# Mutating a minibinder against an ArnR1-like winged helix-turn-helix protein

Target sequence: MMKALLEFLSSGKRRSRLEIYMDVLRIIGSGVNKPTRIMFAANLSWRALKEIIADLERSGLIECKNVKDHTRIFITDKGRLVLRNLEAISAELVMLNAAPSMQFKQLANRRMLNEYGKY

Starting binder: PTLAEQFEAVVAQFGGVDNDEAPYKLIAIMNEMEDVLAKGESDAVKRRVIRKLEALRDRWVPQ

The target was an ArnR1-like winged helix-turn-helix domain-containing protein from a Candidatus Bathyarchaeota archaeon. Its binding site combined exposed hydrophobic residues (Met39, Phe40 and Trp46) with basic ones (Lys34, Arg37, Arg47, Lys50 and Arg72), plus the polar Thr36, Ser45 and His70. The 63-residue binder met this surface with its first two helices and the loop between them.

All structures and binding effects here were computed, and none was measured. Each mutant was built on and compared with the parent sequence, meaning the best design up to that point.

## M30Y

Met30, in the binder's second helix, packed against the target's Met39 and Trp46. With M30Y, predicted affinity stood far below that of the parent sequence, and the mutation was dropped.

The mutant had no reliable bound position. Methionine can bend to fit between its neighbors, and a rigid tyrosine ring probably could not fit the same space.

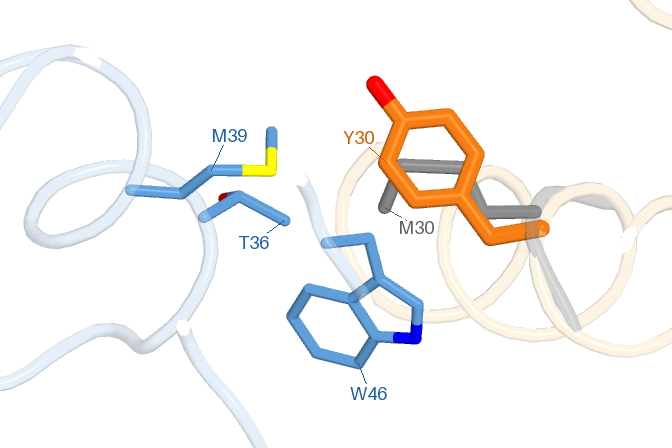
M30Y overlaid on the parent's pose near target Thr36, Met39 and Trp46, with the old side chain gray, the new one orange and target residues blue. Throughout, dashed lines are the polar contacts of just the one model drawn; the text goes by what most predictions agree on, which may be fewer bonds.

## A12L and E34R

Ala12, in the binder's first helix, only grazed the target's Phe40. Glu34, in the second, hydrogen-bonded to the backbone of target Arg47, packed against that residue and formed a salt bridge with Lys50. Predicted binding was severely impaired, so neither mutation was kept.

No convincing complex emerged. Placing arginine beside two positive target residues was the obvious suspect, although the pair alone could not show which mutation was responsible.

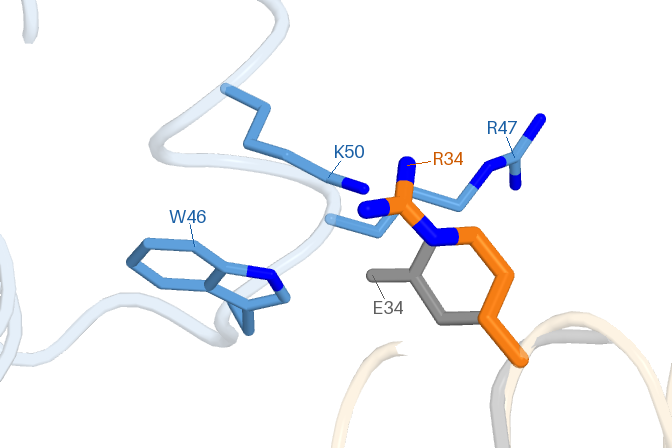
E34R overlaid on the parent's pose near target Trp46, Arg47 and Lys50.

## E34R

This mutant changed only binder Glu34, the partner of target Arg47 and Lys50. The computed effect on binding was strongly unfavorable, and the parent sequence stayed.

Again the binder could not be placed with confidence. The charge reversal was therefore damaging enough without A12L, probably because it replaced attraction with repulsion.

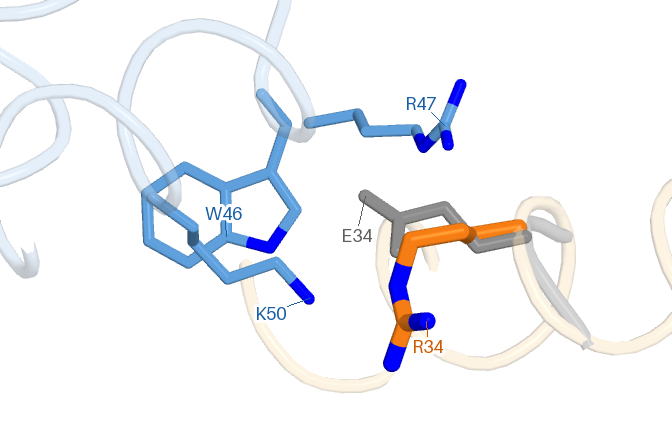
The single mutation E34R overlaid on the parent's pose beside target Trp46, Arg47 and Lys50.

## G15A

Gly15, near the end of the binder's first helix, made a backbone hydrogen bond to target Arg37. Predicted affinity after G15A rose above the parent's, and this mutant became the new parent sequence.

Ala15 packed against target Phe40. The added methyl group likely covered a little more of the ring, and alanine also generally suits a helix better than glycine does.

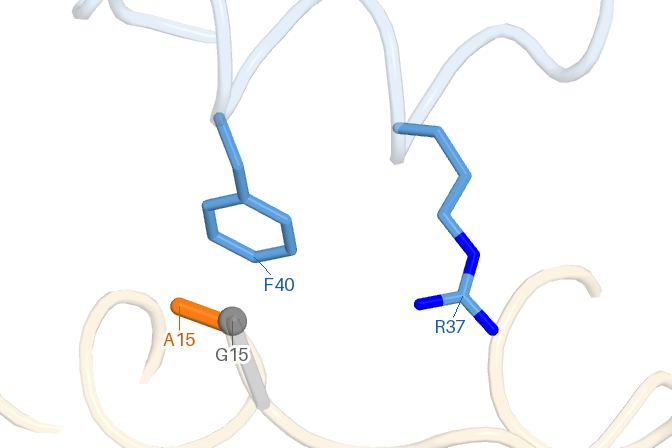
G15A with target Arg37 and Phe40.

## N31D

Asn31, in the binder's second helix, hydrogen-bonded to the target's Trp46 and Lys50. Modelled binding was badly impaired by N31D, which was discarded.

Asp31 kept the bond to Trp46 and formed a salt bridge with Lys50, so the contacts did not explain the loss. One possibility is the cost of stripping water from a second carboxylate so close to binder Glu34.

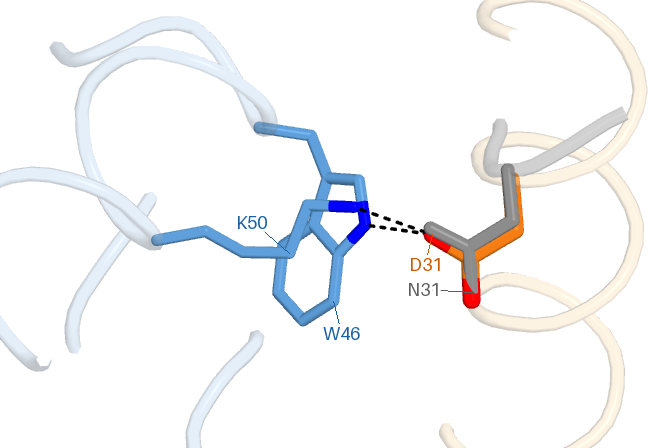
N31D with target Trp46 and Lys50.

## E34A

Here binder Glu34, which engaged target Arg47 and Lys50, was trimmed to alanine. The predicted effect was highly unfavorable, and glutamate was retained.

The binding position became uncertain. Since alanine introduces neither bulk nor positive charge, this suggested that the glutamate's own interactions were holding the binder in place.

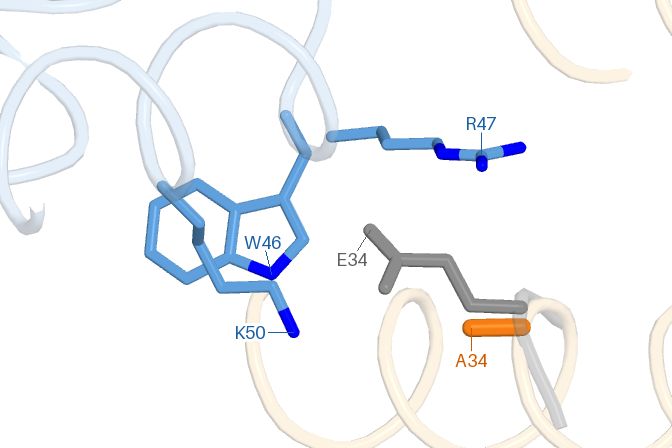
E34A overlaid on the parent's pose near target Trp46, Arg47 and Lys50.

## I27V

Ile27, in the binder's second helix, lay against the target's Thr36 and Trp46. Expected affinity after I27V fell below the parent's, so the mutation was not carried forward.

Val27 still reached Trp46 but no longer packed on Thr36, and binder Pro23 also lost its packing there. Being one carbon shorter, valine seemed unable to span both target residues.

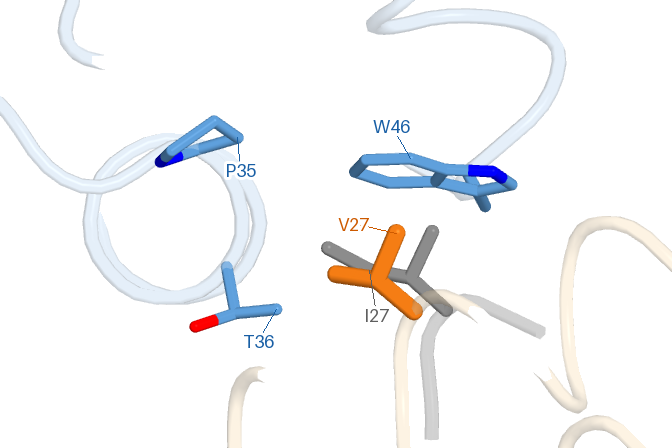
I27V with target Pro35, Thr36 and Trp46.

## Y24R and I27E

In the parent sequence, binder Tyr24 packed on target His70 and hydrogen-bonded to both His70 and Arg72, while Ile27 touched target Thr36 and Trp46. Predicted binding was impaired, and the pair was set aside.

Arg24 still rested on His70 but made neither hydrogen bond, and Glu27 kept both packing partners. A positive charge near Arg72 or a carboxylate against the tryptophan could each have been costly, but their effects were not separated.

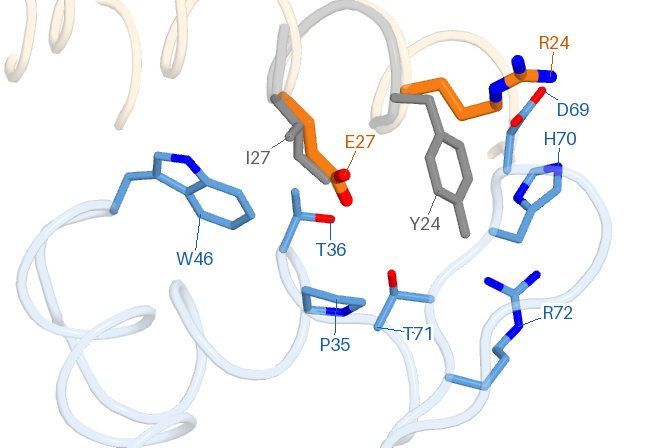
Y24R and I27E with target residues including Thr36, Trp46, His70 and Arg72.

## D18N and E34Q

Binder Asp18, in the loop, brushed target Arg37, and binder Glu34 paired with target Arg47 and Lys50. Both became their neutral amides. The modelled effect on binding was strongly unfavorable, and the parent sequence was unchanged.

No dependable bound arrangement was found. Glutamine keeps glutamate's shape, so the result fitted a need for negative charge at position 34, though D18N may have contributed.

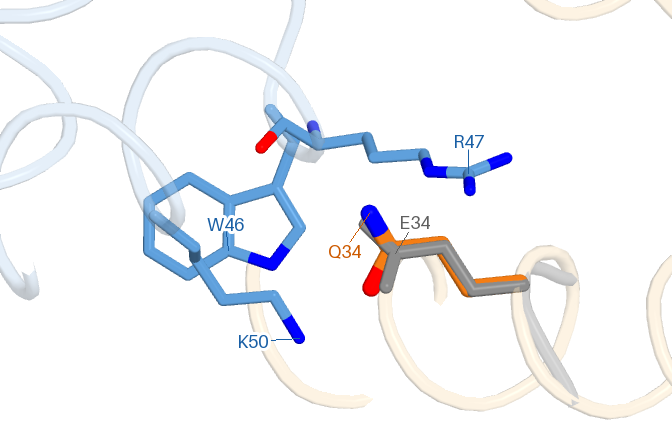
E34Q overlaid on the parent's pose near target Trp46, Arg47 and Lys50.

## E5I and A15F

Both positions lay in the binder's first helix, where Glu5 had no consistent target contact and Ala15 packed on target Phe40. Predicted affinity ended up far below the parent's, and both mutations were dropped.

This mutant lacked a well-defined binding position. A spot that welcomed a methyl group may have had no room for a phenyl ring, but a role for E5I could not be excluded.

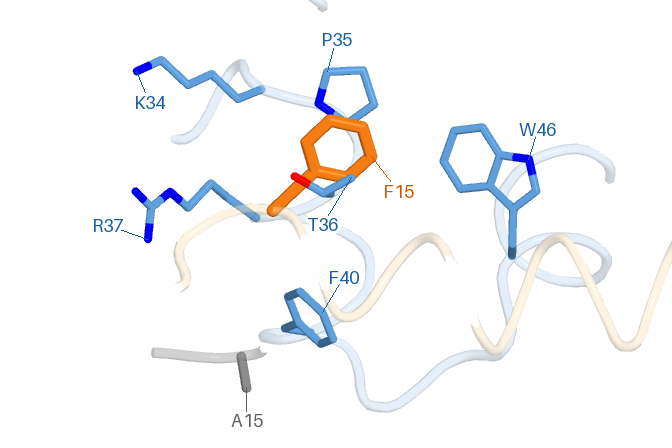
A15F overlaid on the parent's pose near target residues including Thr36, Arg37 and Phe40.

## Y24D and W60F

Binder Tyr24 hydrogen-bonded to target His70 and Arg72 and packed on the histidine. Trp60, in the binder's third helix, made no lasting contact with the target. Computed binding was improved, and the double mutant became the parent sequence.

Asp24 kept only a hydrogen bond to His70, Phe60 stayed off the interface, and binder Pro23 lost its packing on target Thr36. The contacts therefore did not account for the gain. Extra negative charge may have suited this basic site, or Phe60 may have helped the binder's own fold. Neither mutation was tested alone.

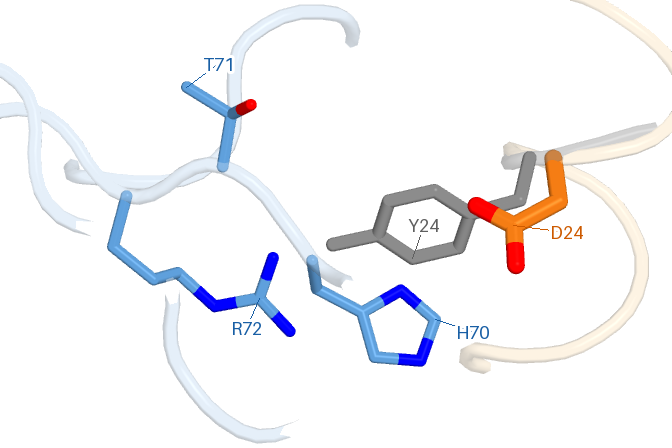
Y24D with target His70, Thr71 and Arg72.

## E34L

Leucine replaced binder Glu34, the residue contacting target Arg47 and Lys50. The effect on predicted binding was very unfavorable, and the mutant was discarded.

The binder shifted, leaving Leu34 against target Asn85, Ala88 and Ile89. Binder Val17 lost its backbone bond to target Arg37, and binder Leu26 came off target Phe40. As with the other replacements here, losing the carboxylate appeared to unmoor the interface.

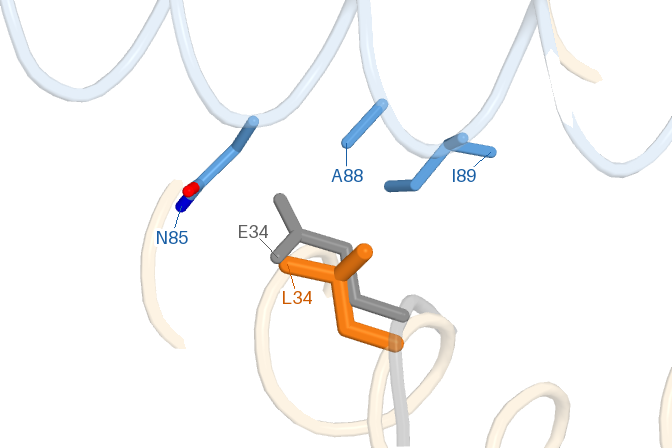
E34L with target Asn85, Ala88 and Ile89, the earlier binder overlaid on the new pose.

## E8W

Glu8, in the binder's first helix, made only glancing contact with target Ser45. Modelled affinity after E8W stood below the parent's, so glutamate stayed.

Trp8 did pack against target Trp46, yet the added contact brought no net benefit. Giving up a negative charge or crowding an already covered tryptophan might have outweighed it.

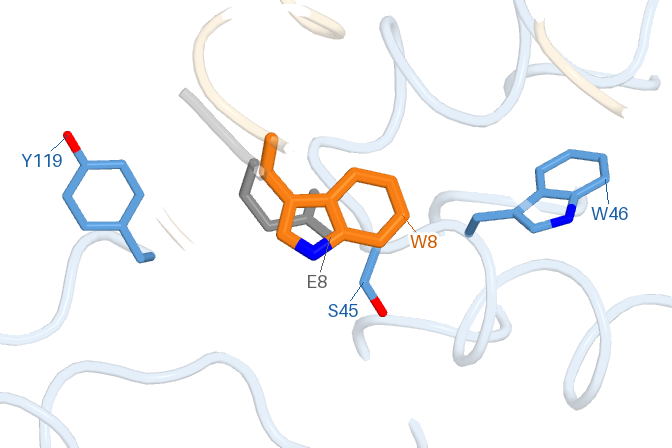
E8W with target Ser45, Trp46 and Tyr119.

## F14R and I27T

Binder Phe14 packed on target Phe40, and binder Ile27 on target Thr36 and Trp46. Binding was predicted to be greatly impaired, and neither mutation was adopted.

The complex could not be modelled with confidence. Both mutations made hydrophobic contact residues more polar, and arginine also brought positive charge toward target Arg37. Either or both could have been responsible.

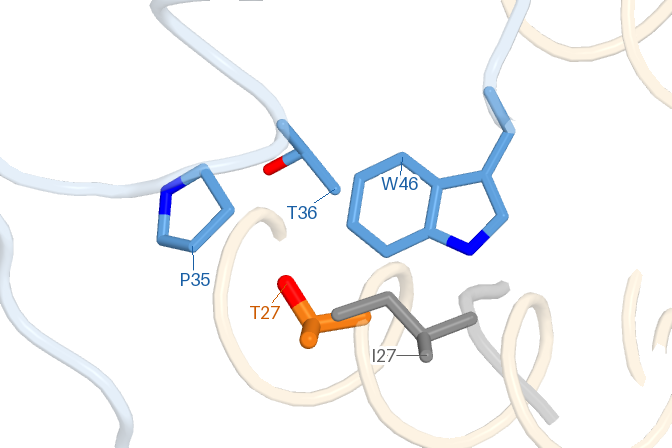
I27T with target Pro35, Thr36 and Trp46.

## A12S and L26H

Binder Ala12 sat at the fringe of target Phe40, while Leu26, in the second helix, packed directly on it. The expected effect on binding was strongly unfavorable, and the parent sequence was kept.

Ser12 and His26 kept those same contacts, and binder Asp20 even gained a salt bridge with target Arg72. The likeliest cost was burying a polar histidine against the phenyl ring, though A12S may have shared the blame.

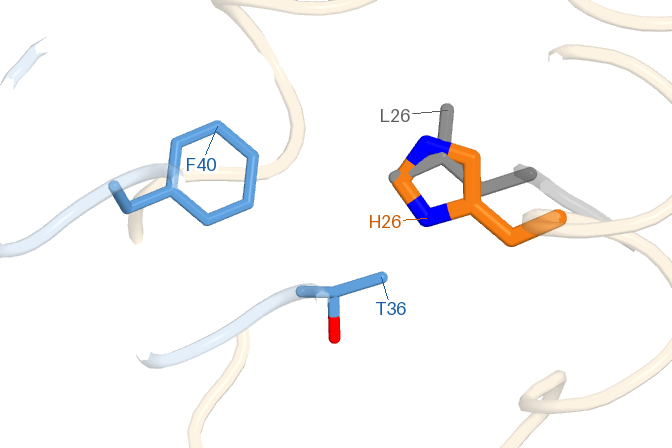
L26H with target Thr36 and Phe40.

## P23D

Pro23, early in the binder's second helix, by now only skimmed target Thr36. Predicted affinity after P23D stood above the parent's, and the mutation was kept.

Asp23 packed against and hydrogen-bonded to Thr36, and formed a salt bridge with target Arg37. Nearby, binder Asp18 gained a salt bridge with target Lys34 and packing on Arg37, while binder Asp20 paired with target Arg72. The new carboxylate probably satisfied polar groups that proline could not, and may have settled the neighboring loop.

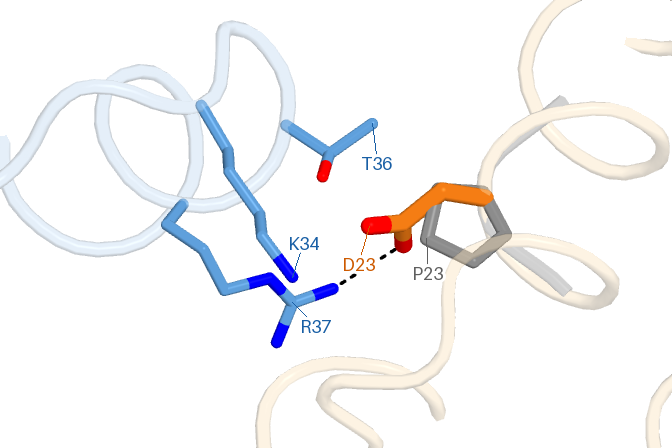
P23D with target Lys34, Thr36 and Arg37.

## The final design

Final binder: PTLAEQFEAVVAQFAGVDNDEADDKLIAIMNEMEDVLAKGESDAVKRRVIRKLEALRDRFVPQ

The best design overall carried G15A, P23D, Y24D and W60F. It was predicted to bind far better than the starting binder, with a confidently modelled interface.

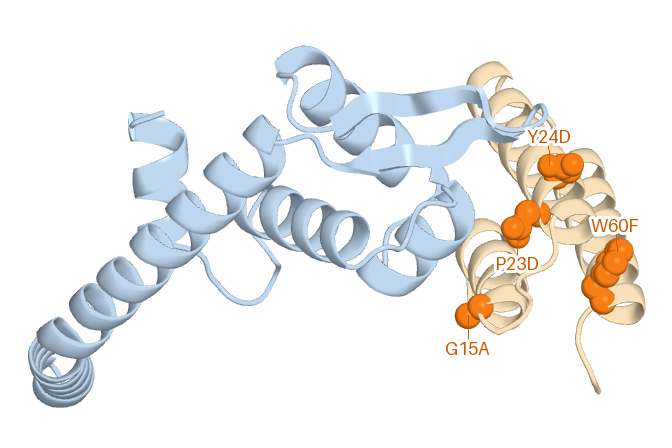
The whole final complex, with the target pale blue, the binder pale orange and side chains that differ from the start as orange spheres.

## What this target wants from a binder

The predictions favored a closely fitted hydrophobic center. Binder Val11, Phe14, Ala15 and Leu26 covered target Phe40, with alanine preferred over glycine at position 15. Binder Ile27 spanned target Thr36 and Trp46, and Met30 fitted against target Met39 and Trp46.

Around that center, they favored well-placed acids. Binder Glu34, facing target Arg47 and Lys50, tolerated none of the replacements tried. Binder Asp23 engaged target Thr36 and Arg37, while Asp18, Asp20 and Asp24 lined the target's Lys34, Arg72 and His70. The binder backbone at positions 14, 15 and 17 also bonded to Arg37. Acids did not suit every spot, however, since neutral Asn31 was much preferred to aspartate beside target Trp46 and Lys50.

The predictions argued against removing the charge at binder position 34, shortening Ile27, or placing large aromatics at positions 8 and 30. Less directly, the double mutants also cautioned against bulk at position 15, positive charge at 24, and polar side chains at 14, 26 and 27.